Biochemist: Which surface of the target does this minibinder cover? The target is a DUF4440 domain-containing protein, and the binder has 65 residues.

Target sequence: MSDPRLPSDPGDFPAAFARAWASREGAEIAALFTEDADFVNVTGLWWHGRAAIAAPHDYALKSFFSETSLRIGRCEVRMLGPDHALVRARIHLKGQRTPDGGTADPRQTIFLFVLQRDVSGWRAVSAQNTEVSPGKETHLSEGGGHRAVDYRAE

Starting binder sequence: SVRVEREGEYVYIYFNGKKLTVPIEELLKFIEQFRDFVKAVGLSESDAQKIFMKLLEILDEVQNS

Backbone model:
């Protein structure tokens, strides 16, 4: 029995994720994941299980992400077998509210989705989100701070 | 001023001169209901964000330690 939220093609998973994001319902995000899936967010928080994926997204989508939109950029699919795939997608995020109520500049991330197919469609067993830091090659942690760094500019 | 602390199997949330105690095994359920809590108590957006981020840090510890 198919699930209309789940894509029939793994390459459509990033669009399904963007549609769930647009719903502002963390439960719609989590429905794209297996019950025991994990999710690593852009700052390295590691959420295990649908409820732990749903709740942080639900809060964010109703607060500092409430005016955001996602645009899917380059998407690459690597089949690991007929029912398993890796999907990488560049995601353009705009409309994030700053802590003082303004609007942050647009930013990009690269998601890796690890997908499996069942009778309902393609579903994620894991996702990892990596921030794109233009012009930077690694991070420095020093003096209680953490930042992306461009050693060429240092 | 708001504050969140974990001691053993409990999370303590201090807000508006009050204290709420949440057992660790109920933490995820509380996080699911956090927006309703914010509305019921009347927390500012700033205070709610501070509490929520700390709850997520504790959840991360619980699930990944």
């Amino acid at each position: 029995m198919s699930d209309p939220r789940l894509p029939s093609d793994p390459g459509d998973f990033p669009a399904a994720f963007a549609r769930a994001w647009a719903s502002r319902e963390g439960a719609e995000i989590a429905a794209l994941f297996t019950e025991d899936a994990d999710f690593v967010n852009v700052t390295g928080l590691w959420w295990h299980g649908r409820a732990a994926i749903a709740a942080p997204h639900d809060y964010a989508l109703k607060s500092f992400f409430s005016e955001t939109s996602l645009r899917i950029g380059r998407c690459e699919v690597r089949m690991l077998g007929p029912d398993h795939a890796l999907v990488r997608a560049r995601i353009h995020l705009k409309g994030q509210r700053t802590p003082d109520g303004g609007t942050a500049d647009p930013r990009q991330t690269i998601f890796l989705f690890v997908l499996q197919r069942d009778v309902s469609g393609w579903r994620a067993v894991s996702a990892q989100n990596t921030e794109v830091s233009p012009g930077k090659e690694t991070h420095l942690s020093e003096g209680g701070g953490h930042r992306a760094v461009d050693y060429r500019a240092e | 001023s708001v504050r969140v602390e974990r001691e053993g199997e409990y999370v303590y949330i201090y807000f508006n001169g009050k204290k709420l105690t949440v057992p660790i095994e109920e933490l995820l359920k509380f996080i699911e209901q956090f927006r309703d809590f914010v509305k019921a108590v009347g927390l500012s957006e700033s205070d709610a964000q501070k509490i929520f981020m700390k709850l997520l840090e504790i959840l991360d510890e619980v699930q990944n330690s």

Structural biologist: It covers a target strand from L45 to H48, the exposed side of a helix from A51 to K62, and nearby loop residues including S63, F64 and R97. Two binder helices face this surface. The structures and outcomes we discuss all come from a computational model and, though plausible, have not been checked by experiment.

Biochemist: The first round is D60M, in the binder's second helix. How does it fare?

Structural biologist: It is predicted to be highly damaging, so the starting design remains the incumbent. Binder D60 rests against target L45 and hydrogen bonds to the backbone of W46. With methionine, the model cannot place the binder reliably. A short polar side chain may suit this exposed strand better than a long greasy one.

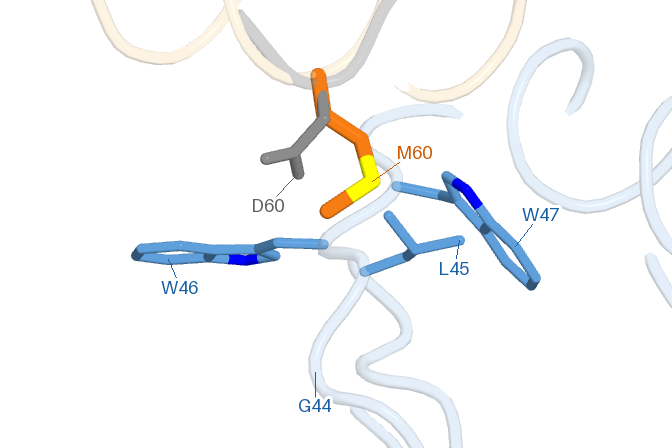
D60M is overlaid on the earlier design's pose, with the old side chain gray, the new one orange, and target G44, L45, W46 and W47 blue. Dashes in these pictures mark polar contacts in a single prediction; only those that persist from model to model count as bonds in the text.

Biochemist: What about A48F, in the same helix?

Structural biologist: That is a predicted loss. Binder A48 only grazes target Y59, and the phenylalanine variant has no dependable binding position. There may be too little room for a ring, and alanine stays.

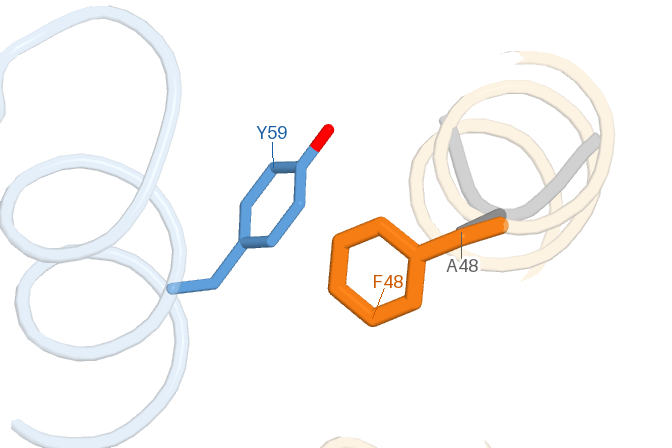
A48F is shown with target Y59.

Biochemist: And R35Y, in the first helix?

Structural biologist: A large predicted gain makes this the incumbent. Binder R35 lies against target K62 and hydrogen bonds to its backbone. Tyrosine gives up that bond but contacts both K62 and Y59, while binder F52 picks up target F64. I infer that an aromatic ring fits the nonpolar surfaces of Y59 and the lysine's stem better, and removing a positive charge beside K62 may also help.

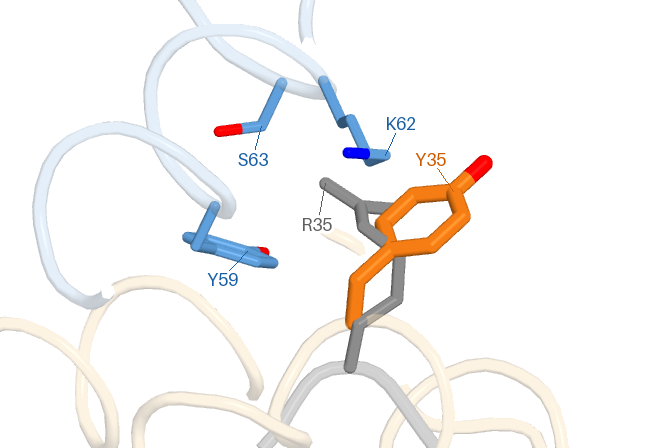
R35Y is shown with target Y59, K62 and S63.

Biochemist: With Y35 carried forward, what does Q49R do in the second helix?

Structural biologist: It is predicted to be tolerated, with no real change. Binder Q49 brushes target Y59 and F64, whereas arginine reaches target P99, touching it and hydrogen bonding to its backbone. The cost of ordering such a flexible side chain may cancel the benefit. The incumbent stands.

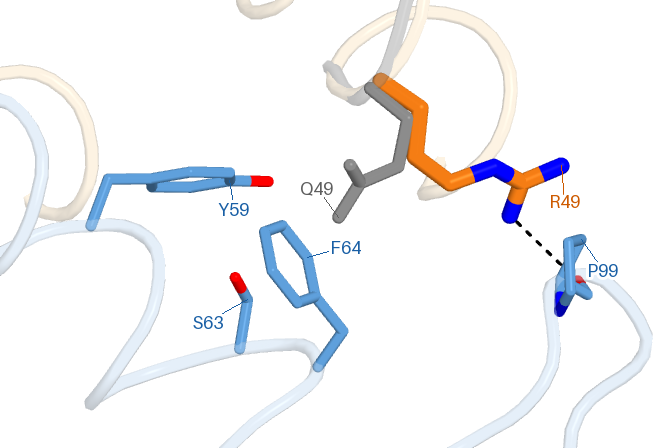
Q49R is shown with target Y59, S63, F64 and P99.

Biochemist: How does Q33E+Q49N compare?

Structural biologist: The pair is predicted to be advantageous, and both mutations are kept. Binder position 33, in the first helix, has no lasting target contact with either side chain. The shorter amide of N49 turns a glancing approach into a hydrogen bond with target Y59. That is the visible difference, but the mutations arrive together, so neither can take the credit alone.

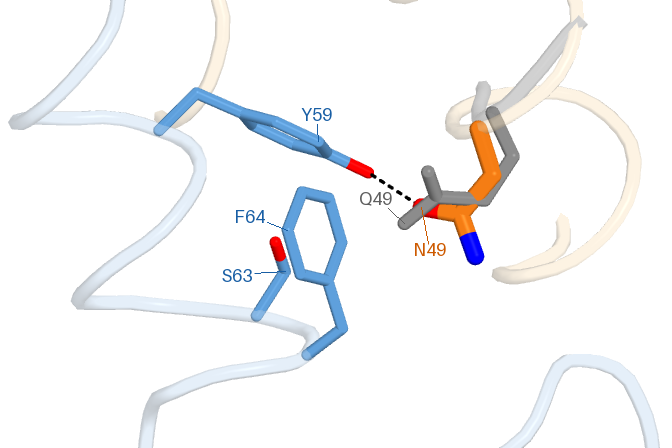
Q49N is shown with target Y59, S63 and F64.

Biochemist: What happens with I31A, in the first helix?

Structural biologist: The prediction is a loss, so I31 stays. Isoleucine sits against target A55, which alanine hardly reaches. Binder E32 gains contact with target A51, and the N49 backbone bonds to target Y59. However, binder F52 loses target F64, and binder L56 and D60 both lose target L45. The isoleucine may therefore help seat the whole binder.

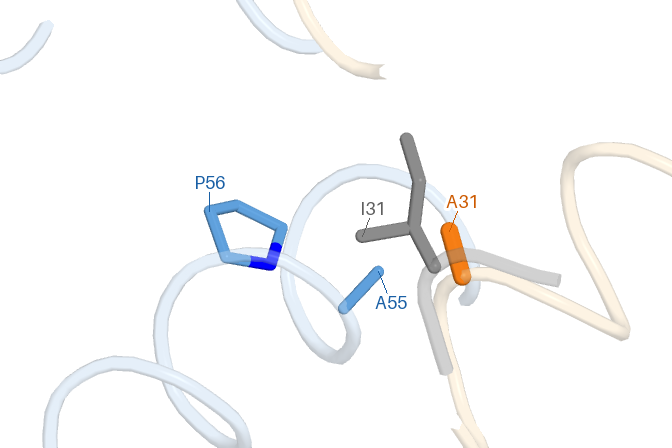
I31A is shown with target A55 and P56.

Biochemist: And S46K+N49P, both in the second helix?

Structural biologist: Together they bring a large predicted loss and are dropped. Binder position 46 has no persistent partner before or after. P49 loses the hydrogen bond to target Y59, and the salt bridge from binder E45 to target R97 disappears. Proline lacks a backbone amide hydrogen and could distort the helix, though the added lysine may contribute too.

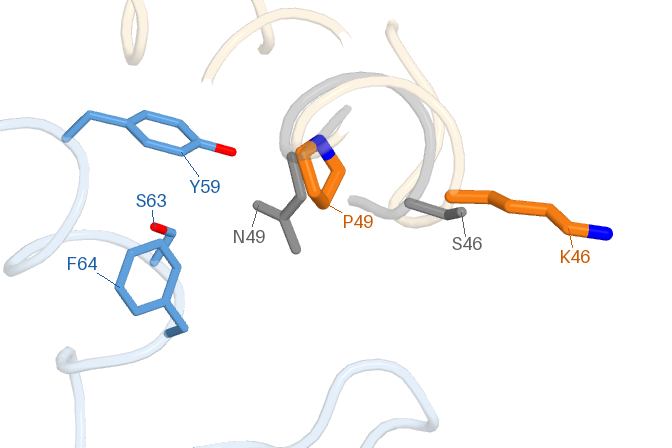
S46K+N49P is shown with target Y59, S63 and F64.

Biochemist: What does Q63H+N64S do near the binder's C terminus?

Structural biologist: It is predicted to be severely damaging. Binder Q63 contacts target H48 and hydrogen bonds to its backbone. Binder N64 does the same with target W46 and also bonds to H48. After the mutations, H63 still touches H48, but the hydrogen bonds are gone and S64 has no stable contact. The amides, which are retained, seem to have the reach and geometry to pair with this strand.

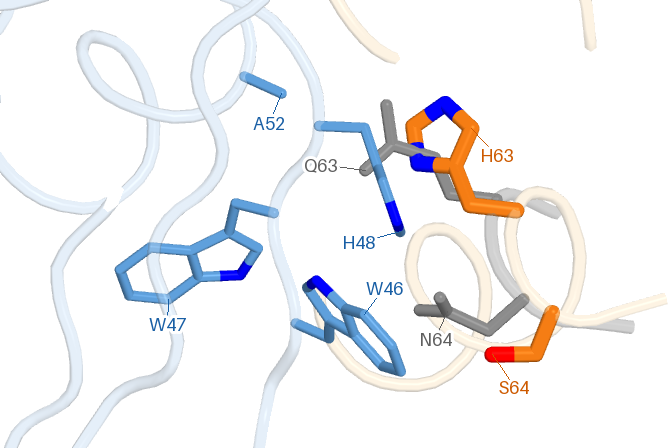
Q63H+N64S is shown with target W46, W47, H48 and A52.

Biochemist: Back in the first helix, how does E32Q fare?

Structural biologist: It comes out neutral in the prediction and is not adopted. Both side chains lie against target A55, and glutamine adds a hydrogen bond to its backbone. An exposed bond competes with water, which may explain why it buys so little.

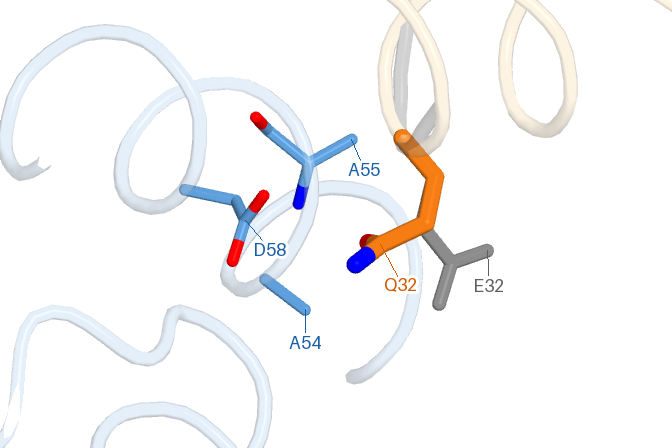
E32Q is shown with target A54, A55 and D58.

Biochemist: What about N64L on its own?

Structural biologist: That gives a large predicted loss, and N64 stays. Leucine keeps none of the asparagine's contacts with target W46 and H48. It is similar in size, but its side chain cannot hydrogen bond. This round isolates position 64 and suggests that the amide matters, consistent with serine also failing to hold those contacts.

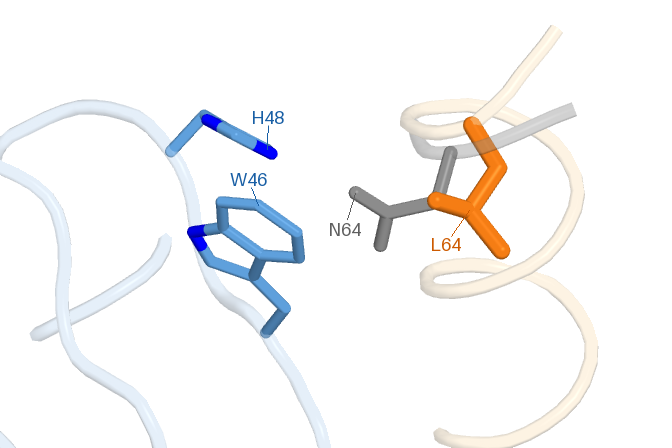
N64L is shown with target W46 and H48.

Biochemist: And L28S, in the first helix?

Structural biologist: It is predicted to be strongly damaging and is discarded. Binder L28 spans target A51 and A52, while serine touches only A51. Those alanines form a low nonpolar patch, which probably needs a sizeable hydrophobic partner to shield it from water.

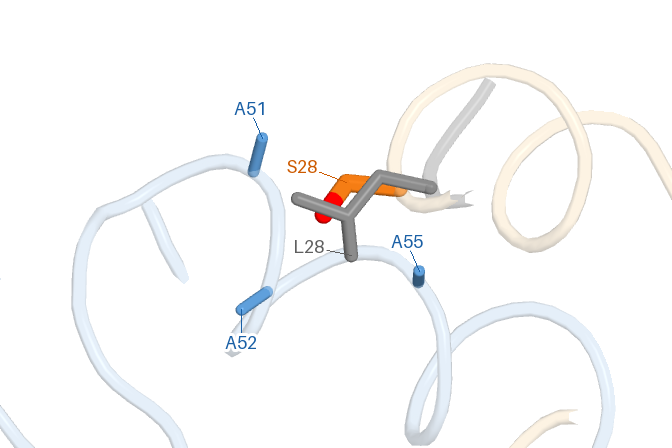
L28S is shown with target A51, A52 and A55.

Biochemist: What does N49I do?

Structural biologist: It is predicted to be tolerated, about level with the incumbent, which keeps N49. Isoleucine trades the hydrogen bond with target Y59 for contact with F64. Binder V38 also settles against target Y59, and binder F52 against target A60. Extra nonpolar packing apparently can stand in for the bond.

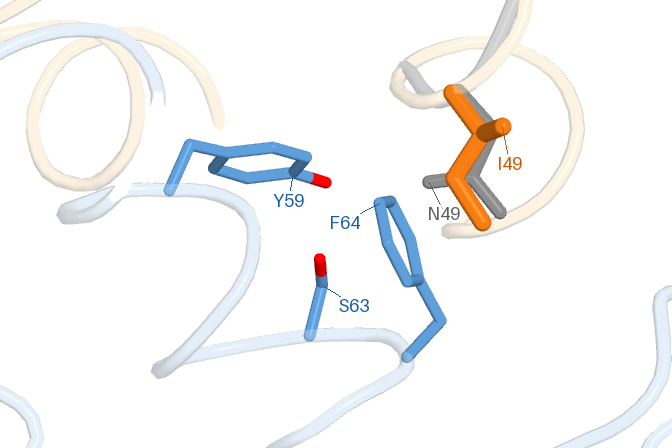
N49I is shown with target Y59, S63 and F64.

Biochemist: How about I31L+N49D, one in each helix?

Structural biologist: This round is a predicted loss, and neither mutation is kept. Binder L31 only skims target A55, where isoleucine sits firmly. D49 hydrogen bonds to target Y59 through both side chain and backbone, and adds a salt bridge with R97. Looser contact at position 31 would echo I31A, but the aspartate could also pay a price for shedding water. The two effects cannot be separated here.

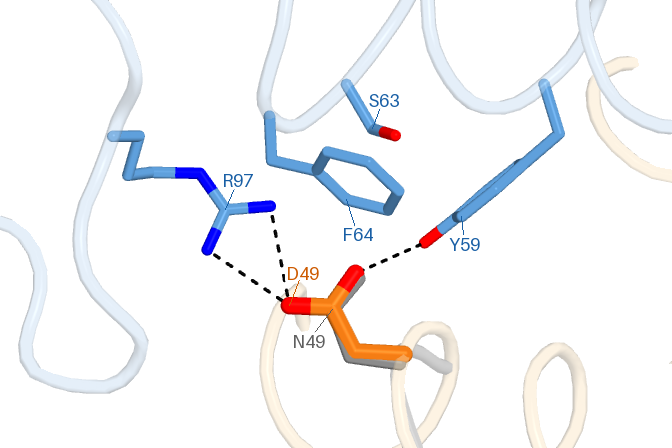
N49D is shown with target Y59, S63, F64 and R97.

Biochemist: What comes of V38W, in the first helix?

Structural biologist: A large loss is predicted, so valine stays. Binder V38 makes only slight contact with target Y59, and with tryptophan the model finds no trustworthy arrangement of the complex. As with A48F, I suspect crowding near Y59. A light contact need not mean there is an empty pocket.

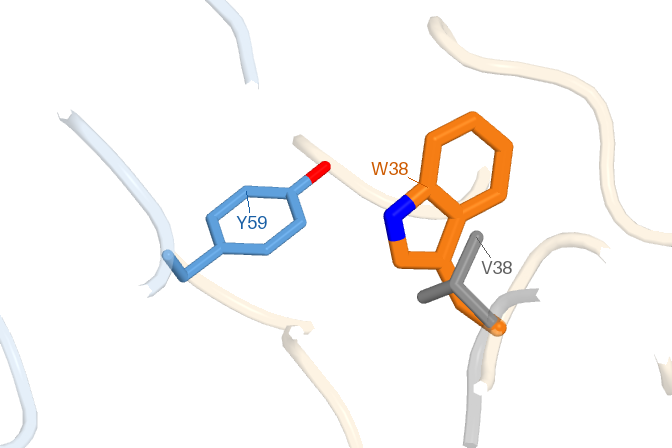
V38W is overlaid on the earlier design's pose beside target Y59.

Biochemist: And E32L?

Structural biologist: It is predicted to be advantageous and becomes the incumbent. Binder E32 contacts target A55, whereas leucine covers A54, A55 and D58. Since glutamine removes the charge without a gain, broader nonpolar contact is the likelier reason. Binder D60 loses its hydrogen bond to the target W46 backbone, so that bond alone probably does not explain the D60M result.

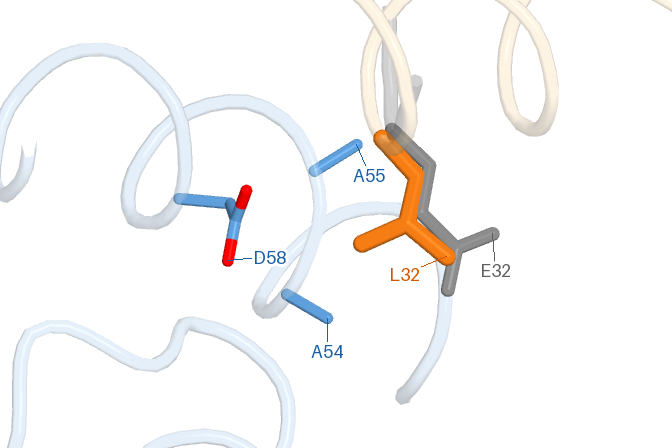
E32L is shown with target A54, A55 and D58.

Biochemist: What does E7K do, in the binder's first strand?

Structural biologist: The charge reversal is predicted to be tolerated, leaving the incumbent in place. Neither side chain engages the target consistently. The bond from binder D60 to the target W46 backbone returns, for no reason the contacts reveal and with no evident benefit.

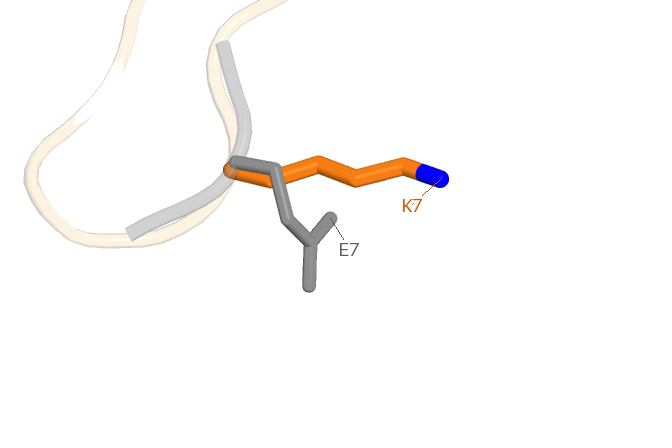
E7K is shown with no target residue near enough to draw.

Biochemist: Which design is best overall?

Structural biologist: The one carrying E32L+Q33E+R35Y+Q49N. It is a large predicted gain over the start, and its interface is modelled with confidence.

Final binder sequence: SVRVEREGEYVYIYFNGKKLTVPIEELLKFILEFYDFVKAVGLSESDANKIFMKLLEILDEVQNS

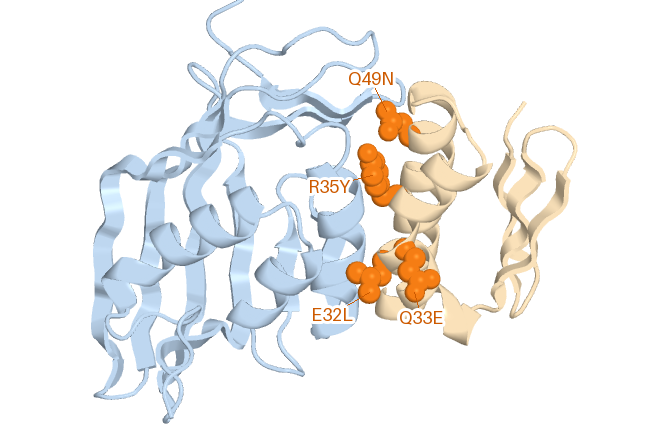
The whole final complex is shown with the target pale blue, the binder pale orange, and the side chains of E32L+Q33E+R35Y+Q49N as orange spheres.

Biochemist: So what does this target want from a binder?

Structural biologist: The predictions favor hydrophobic cover along the target helix. Binder L28, I31 and L32 supply aliphatic side chains over target A51, A52, A54 and A55. The binder aromatics F34, Y35 and F52 gather around target Y59, and binder L56 bridges target L45 and P56.

At the target strand, they favor polar residues: D60 beside target L45, and the amides of Q63 and N64 bonding to the backbone of H48 and W46. Of those amides, only N64 is changed on its own. Binder E45 pairs with target R97, while position 49 accepts either a hydrogen-bonding asparagine or a nonpolar isoleucine. The roles of F34, E45, F52 and L56 rest on modelled contacts alone.

The predictions argue against shrinking binder positions 28 or 31, putting large rings at 38 or 48, making 60 or 64 hydrophobic, and probably placing proline in the second helix. They favor a close fit over the target helix and intact amide bonding to the strand more consistently than added hydrogen bonds elsewhere.